Mutating a minibinder against an NlpE-like protein

The surface that the binder covered, on an NlpE-like protein from Cecembia, was made mostly of loops, with short stretches of helix and a little strand. It offered a tyrosine, a run of serines and cysteines, several nonpolar side chains and charged groups of both signs. The binder was a helical miniprotein of 78 residues. All structures and outcomes here were computed rather than measured, with each effect judged by comparing predicted interfaces.

Target sequence: MRNTILFLLLSFTFSSCDRTSEKDSYYLYLEEILGKSPDESKQYVLVSDYSCSSCKEQVYREIEEKANNKVYIILQPRNKLVLRERFQDAIFENRLFIDTSRLNLEMNLVMDKAMELDFQEGKWILLEMEGEL

Starting binder sequence: NPFMDFLRAEKRERNGGELTMEDNQILAGISGEMRHLEKLRRRLAEAPESDEEERRLLRETIEMHKRNKMSMIEELLQ

A model of the two together, with the target as the first chain:
């Protein structure tokens, strides 16, 4: 008898072997902005510089207070120089990144309030930040 | 909202076509400012006349939102 049946059984086991997690679109976005893999223990807050004044200023004050486990990403900066001057400490400490890539537009993320990326159950999920403004 | 409809129509005409995703982000910001202005003006109308500090802060906040809204409209229609 030929060993054909044994080879078929082995091929089934190989097809299910490697389960290294695929990088999701939020992971790839964070990797591009950060220049390295995102830290799964942190929360990444996204806020558009085109958000309403009270909406973005609440987040901007959080960046300045620096008493949390969050990293901030300001999308679509309207004036990079002003943002860099205001947030120079946060940028130096890698607590704030300014995203000029426009990748959020390719992902169809149009935001009028801040959003948060949390790592849960092996992937990054996007949540709307709760807040009264 | 008739005003937002007007802005979308004006931008489409200037583009000679559909709104871009960047246009939509700016429009979302303008819409957000308009919603907050409505809330703030209501709060100001309801604030007791004797609460001078709250009324002053509300007026200043309203002016900030108005300026940002106008700035975004100018950017949209450039």
């Amino acid at each position: 008898m030929r060993n054909t049946i044994l080879f078929l059984l082995l091929s089934f086991t190989f097809s299910s072997c490697d389960r290294t997690s695929e990088k999701d679109s939020y992971y790839l976005y964070l990797e591009e902005i950060l220049g390295k893999s995102p830290d799964e223990s942190k929360q990444y807050v996204l806020v558009s510089d085109y958000s309403c004044s009270s909406c973005k200023e609440q987040v901007y004050r959080e960046i300045e207070e620096k008493a949390n486990n969050k990293v901030y990403i300001i999308l679509q900066p309207r004036n990079k120089l002003v943002l860099r001057e205001r947030f120079q400490d946060a940028i130096f400490e890698n607590r704030l990144f300014i995203d000029t890539s426009r990748l959020n537009l390719e992902m169809n993320l149009v935001m009028d309030k801040a959003m948060e990326l949390d790592f849960q159950e092996g992937k990054w999920i996007l949540l709307e930040m709760e807040g009264e403004l | 909202n008739p005003f937002m409809d007007f802005l979308r129509a004006e931008k489409r005409e200037r583009n000679g076509g559909e709104l871009t995703m960047e246009d939509n982000q700016i429009l979302a910001g303008i819409s957000g400012e308009m919603r907050h202005l409505e809330k703030l003006r209501r709060r100001l109308a309801e604030a007791p006349e004797s609460d001078e500090e709250e009324r002053r802060l509300l007026r200043e906040t309203i002016e900030m939102h108005k300026r940002n809204k106008m700035s975004m409209i100018e950017e949209l229609l450039q």

At the start, the binder's second helix laid Met21 against target Leu105 and Asn108, Gln25 against target Val110, Ile26 against target Tyr50, and Glu33 against target Cys52. Its third helix met target Tyr50, Ser53, Ser54 and Arg78. Each round mutated the best design so far, called the parent, and mutation labels always refer to the binder.

Round 1 tried K66R, which was predicted to roughly match the parent. Binder Lys66, on the third helix, had no lasting contact with the target, and neither did the arginine. The swap preserved a positive charge at a position with no partner, and it was not kept.

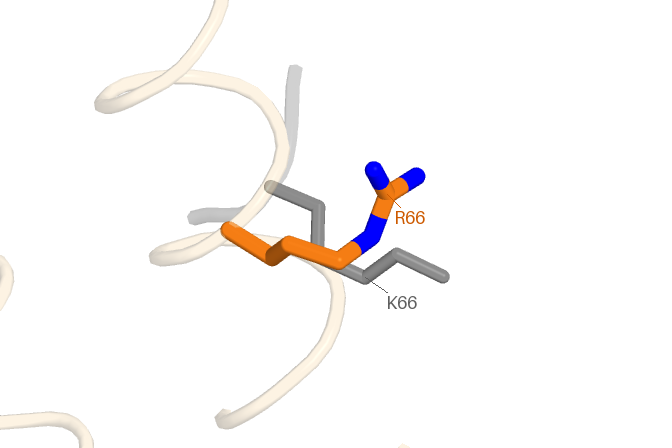
K66R is shown with the old side chain gray and the new one orange; target residues, blue in these close-ups, are too distant to appear here. Each close-up shows one of several predicted models, with close polar atoms joined by dashes; the description keeps to bonds found in a majority of the models.

In round 2, T61S yielded a binder expected to grip the target about as firmly as the parent. Serine keeps threonine's hydroxyl and drops its methyl group. Neither residue engaged the target steadily from this third-helix position, so the methyl probably mattered little. The parent stayed as it was.

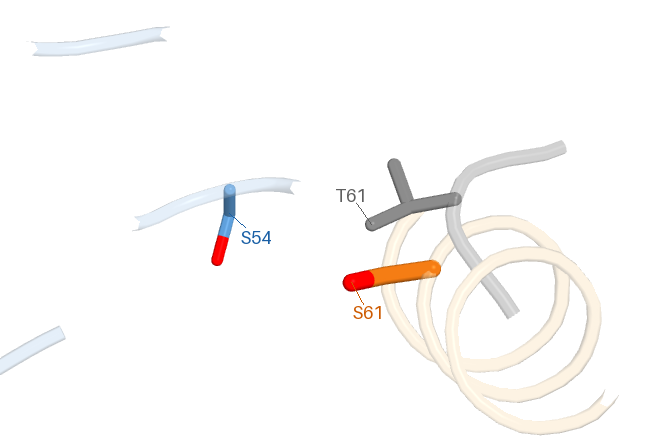
T61S is shown with target Ser54.

For the I26F and H36G variant of round 3, the interface was predicted to bind worse. In the parent, these second-helix residues rested on the target, Ile26 on its Tyr50 and His36 on its Cys52. The variant could not be placed reliably, so its contacts were unknown. Phenylalanine might have crowded the tyrosine, and glycine removes a side chain and tends to loosen helices, but the round could not separate these possibilities. Both mutations were dropped.

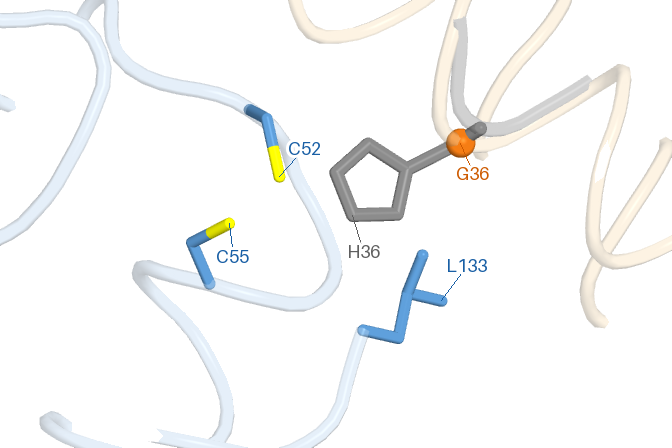
H36G is shown with target Cys52, Cys55 and Leu133.

Applied to the parent in round 4, E75R was predicted to disfavor binding. Binder Glu75, on the third helix, had lain against target Tyr50, hydrogen-bonded to it, and formed a salt bridge with target Arg78. No trustworthy arrangement emerged for the mutant. Reversing the charge probably turned attraction to that arginine into repulsion, and the glutamate was retained.

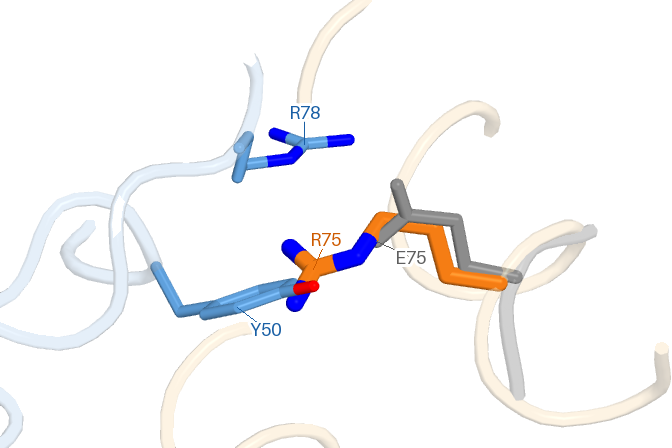
E75R, overlaid on the parent's pose, is shown with target Tyr50 and Arg78.

Round 5 combined E22R and N68A, and the pair underperformed the parent in the prediction. Binder Glu22, on the second helix, had formed a salt bridge with target Arg102, while binder Asn68, on the third, had hydrogen-bonded to target Ser53 and Arg78. The variant's position on the target was uncertain. Arginine would bring like charges together and alanine's side chain cannot hydrogen-bond, so either could have been responsible. Neither was kept.

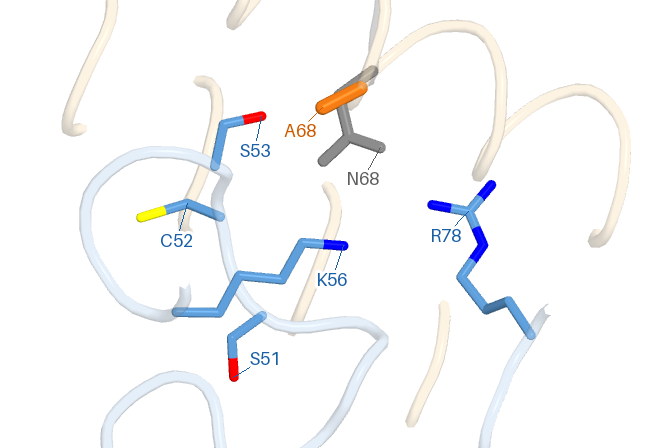
N68A, overlaid on the parent's pose, is shown with target Ser51, Cys52, Ser53, Lys56 and Arg78.

In round 6, E33D yielded a binder predicted to grip the target far more firmly than the parent. Binder Glu33, on the second helix, had pressed against target Cys52 and hydrogen-bonded to both the backbone and side chain of target Ser53. Aspartate, with the same charge and one less carbon, kept the packing and the backbone bond but gave up the side-chain bond.

The effects spread. Binder Asn68 traded its hydrogen bond to target Ser53 for packing there, and gained hydrogen bonds to target Lys56 and the backbone of target Ser51. Binder His36 left target Cys52. Plausibly, the shorter acid let this part of the target settle more snugly against the third helix, so a mutation's neighbors deserve as much attention as the mutation. The E33D design became the parent.

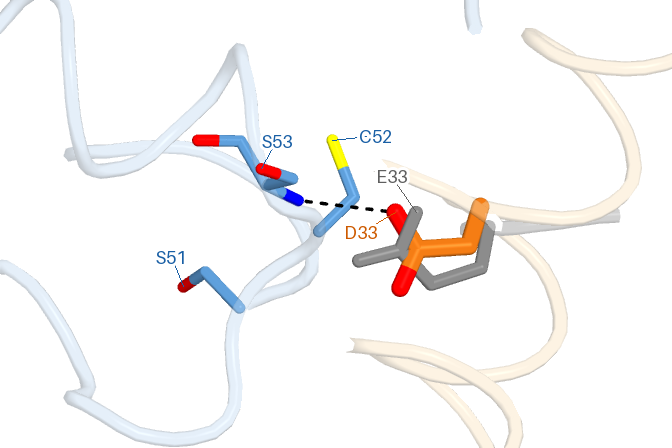
E33D is shown with target Ser51, Cys52 and Ser53.

For the I26W and D33V variant of round 7, computed binding was far worse. Binder Ile26 had touched target Tyr50, and binder Asp33 had held target Cys52 and the Ser53 backbone. Valine's side chain cannot make that backbone hydrogen bond, and tryptophan needs much more room than isoleucine. With no dependable model of the complex, both remained suspects, and both were discarded.

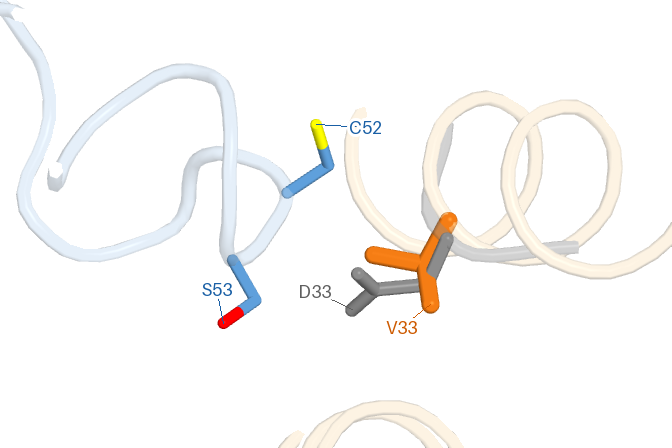
D33V, overlaid on the parent's pose, is shown with target Cys52 and Ser53.

Applied together in round 8, L37I and K66R were predicted to be about neutral for binding. Binder positions 37, on the second helix, and 66, on the third, lacked steady target contacts before and after these conservative swaps. Binder Gln25 picked up packing against target Met111, without evident benefit, and the parent was unchanged.

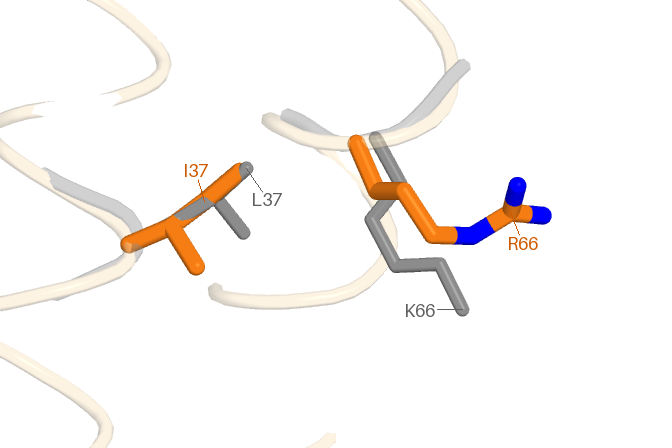
L37I and K66R are shown, with no target residue near enough to draw.

Round 9 paired E53A with K69M, and the computed result was about level with the parent. Binder Glu53 and Lys69 lay on the third helix, and neither they nor their replacements held on to the target. Removing an acid and a base also left the net charge the same. The pair was not carried forward.

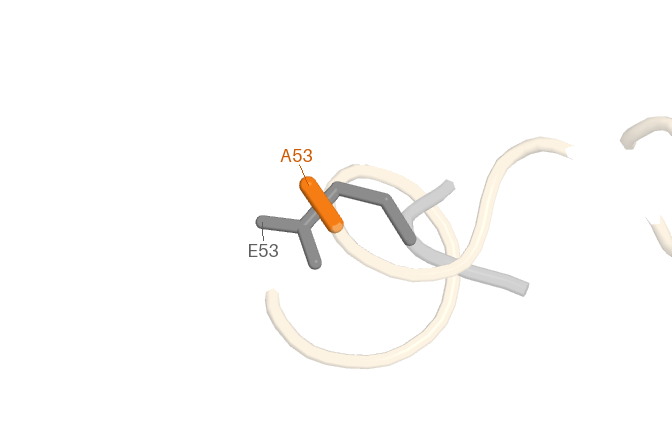
E53A is shown, with no target residue near enough to draw.

In round 10, I26V and S71G gave a binder modelled to hold the target about as firmly as the parent. Valine, a smaller branched hydrocarbon, still lay against target Tyr50 as isoleucine had. On the third helix, binder Ser71 had hydrogen-bonded to target Arg78, which glycine only grazed. That bond seemed dispensable, perhaps because binder Asn68 and Glu75 also engaged the arginine. The parent was retained.

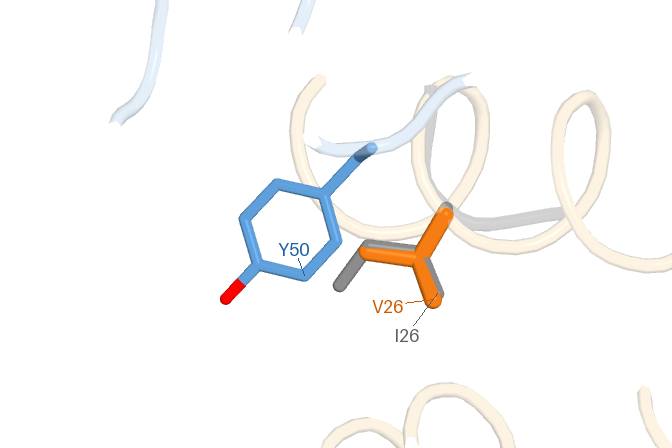
I26V is shown with target Tyr50.

For the E13A and A28L variant of round 11, the interface was predicted to bind better. Binder position 13, on the first helix, made no steady contact in either form. On the second helix, Ala28 had touched target Asp112, whereas leucine reached target Val110 and Met111, and binder Met21 gained contact with Val110 too. Covering this nonpolar patch with a larger hydrocarbon was the likelier explanation, although neither mutation was tested alone. Both joined E33D in the new parent.

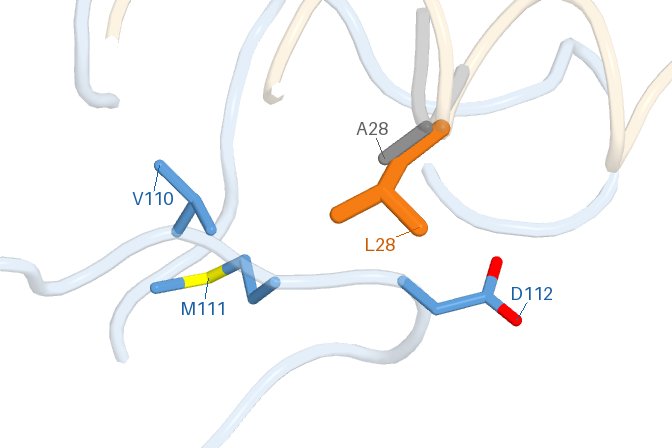
A28L is shown with target Val110, Met111 and Asp112.

Applied to that parent in round 12, I26F and L28V were predicted to disfavor binding strongly. Phenylalanine still met target Tyr50. Valine kept target Val110 but exchanged Met111 for Asp112. Binder Met21 lost target Val110 and binder Gln25 lost target Ser48, while binder Met64 gained target Ser53. Thinner cover of the nonpolar patch, extra bulk beside the tyrosine, or both could have explained the drop. The pair was rejected.

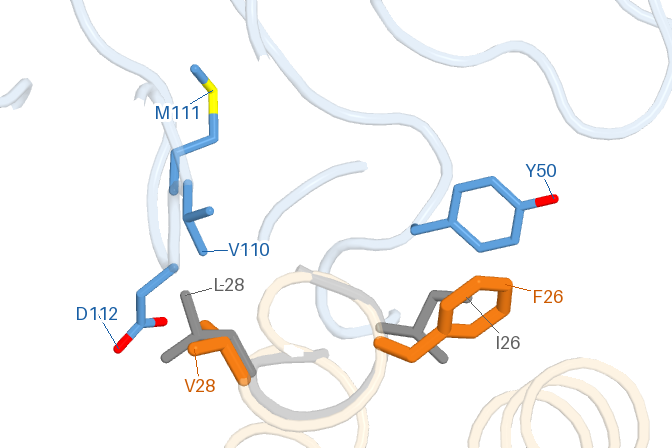
L28V and I26F are shown with target Tyr50, Val110, Met111 and Asp112.

Round 13 tried D33E, whose predicted binding fell far below the parent's. Glutamate kept the contacts with target Cys52 and the Ser53 backbone, and regained the bond to that serine's side chain. Binder His36 returned to target Cys52, and binder Met64 and Asn68 gained contacts with target Ser53. However, binder His36 lost a hydrogen bond to target Ser54, binder His65 lost one to that residue's backbone, and binder Gln25 left target Ser48.

This reversal agreed with round 6. The longer acid apparently shifted the fit of the surrounding interface, at a cost that its added hydrogen bond did not repay. Asp33 stayed.

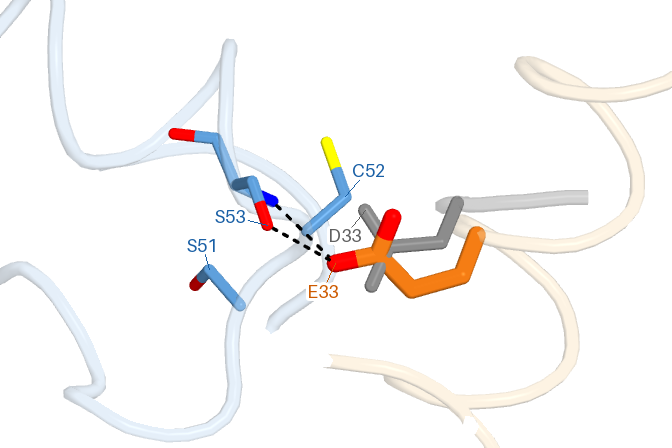
D33E is shown with target Ser51, Cys52 and Ser53.

In round 14, Q25L and L28K yielded a binder expected to grip far less firmly than the parent. Binder Gln25 had nestled against target Ser48 and Val110 and hydrogen-bonded to the Met111 backbone; leucine touched target Tyr50 instead. Lysine at binder position 28 kept target Val110 but lost Met111. New contacts, from binder Glu22 to target Gln76 and binder Met64 to target Ser53, did not compensate. The missing backbone bond and a charge beside nonpolar groups were both plausible causes, and neither mutation was kept.

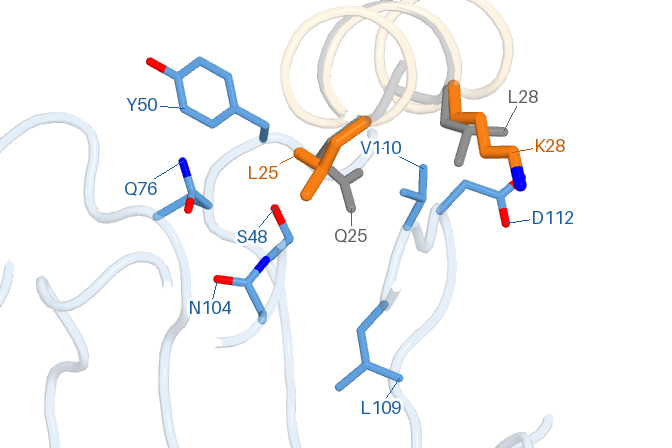
Q25L and L28K are shown with target residues including Ser48, Tyr50, Gln76, Val110 and Asp112.

For the I26N variant of round 15, modelled binding was far worse. Isoleucine had supplied a hydrocarbon surface to target Tyr50, and with asparagine the binder could not be positioned with confidence. Because asparagine is broadly similar in size but polar, this single mutation suggested that the position needed nonpolar character. It was discarded.

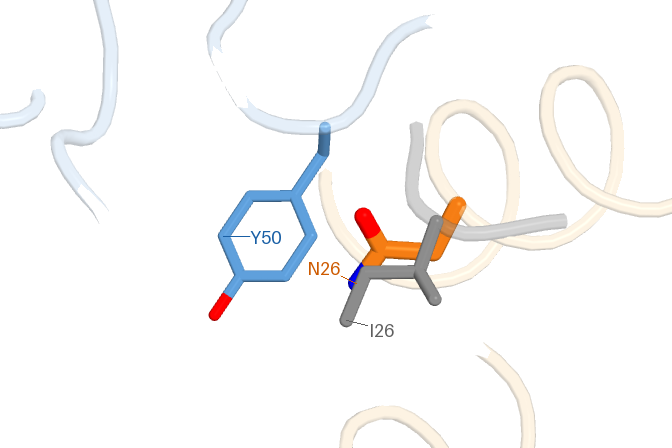
I26N, overlaid on the parent's pose, is shown with target Tyr50.

Applied to the parent in round 16, M21Y and K39W were computed to disfavor binding heavily. Both sat on the second helix, where Met21 had fitted against target Leu105, Asn108 and Val110, and Lys39 had only brushed target Leu133. The variant gave no reliable complex. A rigid ring may have fitted poorly where flexible methionine lay, but the tryptophan could not be ruled out. Both were dropped.

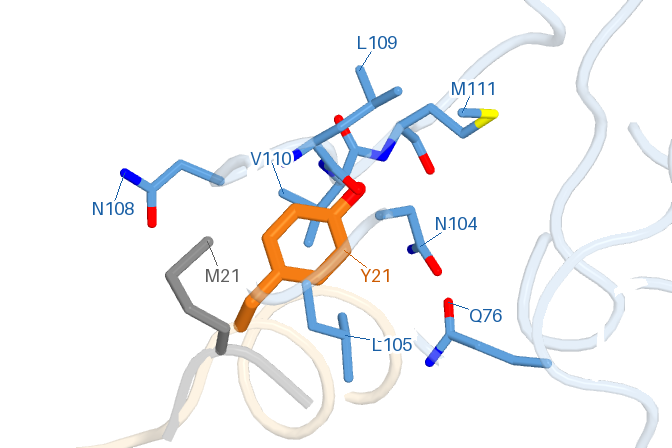
M21Y, overlaid on the parent's pose, is shown with target residues including Leu105, Asn108 and Val110.

Round 17 tried I26Y, which was predicted to underperform the parent by a wide margin. The new tyrosine preserved the packing on target Tyr50 and added a hydrogen bond to it. Binder Gln25 lost target Ser48 and binder Met64 gained target Ser53, as in the phenylalanine variant of round 12. The local contacts did not explain the loss, although the repeated shift hinted that a ring here displaced the binder. Ile26 remained.

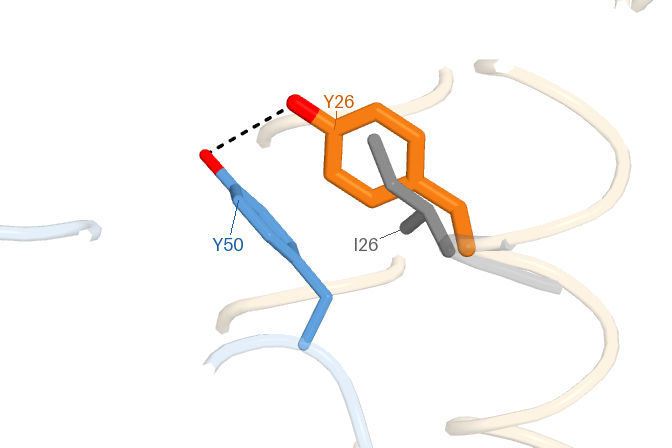
I26Y is shown with target Tyr50.

In round 18, Q25V produced a binder predicted to hold the target much less firmly than the parent. Valine touched target Tyr50, Gln76 and Val110, but lacked glutamine's contact with Ser48 and its hydrogen bond to the Met111 backbone. Binder Met21 also lost target Asn108 and Val110, while binder Leu28 gained target Asp112. Together with round 14, this suggested that nonpolar packing could not replace an amide able to reach the target's backbone. The mutation was rejected.

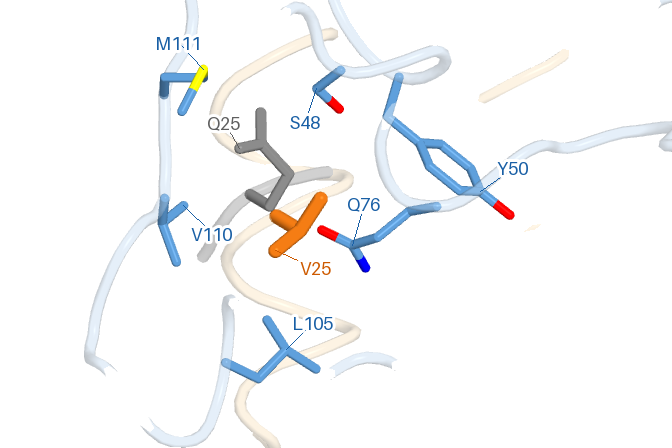
Q25V is shown with target Ser48, Tyr50, Gln76, Leu105, Val110 and Met111.

For the R35Q and H65Q variant of round 19, the interface was expected to bind far worse. Binder Arg35, on the second helix, had formed a salt bridge with target Asp112, whereas neutral glutamine found no steady partner. Binder His65, on the third, had packed against target Ser53 and Ser54 and hydrogen-bonded to the latter's backbone and side chain; glutamine kept only the Ser53 packing. Binder Asn68 also lost its bond to the target's Ser51 backbone. Either mutation could have caused the decline, and neither was kept.

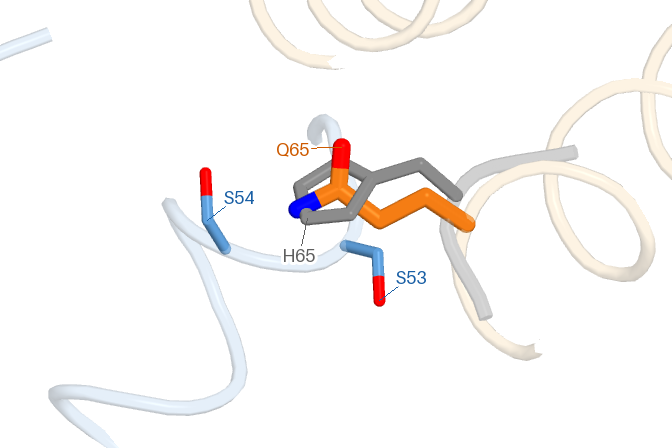
H65Q is shown with target Ser53 and Ser54.

The best design overall was the parent established in round 11, carrying E13A, A28L and E33D. Its interface was confidently modelled, and its predicted binding was far better than that of the starting design.

Final binder sequence: NPFMDFLRAEKRARNGGELTMEDNQILLGISGDMRHLEKLRRRLAEAPESDEEERRLLRETIEMHKRNKMSMIEELLQ

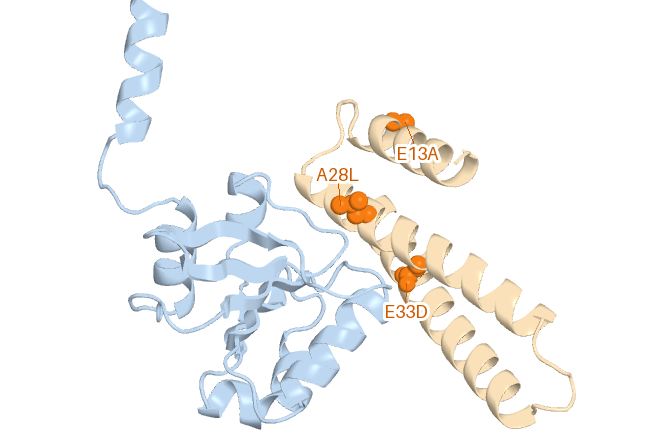
The whole final complex is shown with the target pale blue, the binder pale orange, and the side chains from E13A, A28L and E33D as orange spheres.

The predictions favored an interface carried by the binder's second and third helices. The clearest preferences were for aspartate rather than glutamate at binder position 33, facing the target's Ser53 backbone, and glutamine at 25, reaching its Met111 backbone. Position 26 suited a modest branched hydrocarbon against target Tyr50, either isoleucine or apparently valine, and position 75 suited glutamate beside target Tyr50 and Arg78.

Paired mutations gave less certain support for binder Leu28 and Met21 over the nonpolar patch around target Val110, and for binder His65 and Asn68 hydrogen-bonding along the serine-rich stretch. The same held for binder Glu22 and Arg35, opposite target Arg102 and Asp112 respectively. The changes tried at binder positions 37, 53, 61, 66, 69 and 71 made little difference. Overall, the predictions favored avoiding aromatic or polar side chains at 26, hydrocarbons at 25, a longer acid at 33, and the reversal or removal of charges that paired with the target.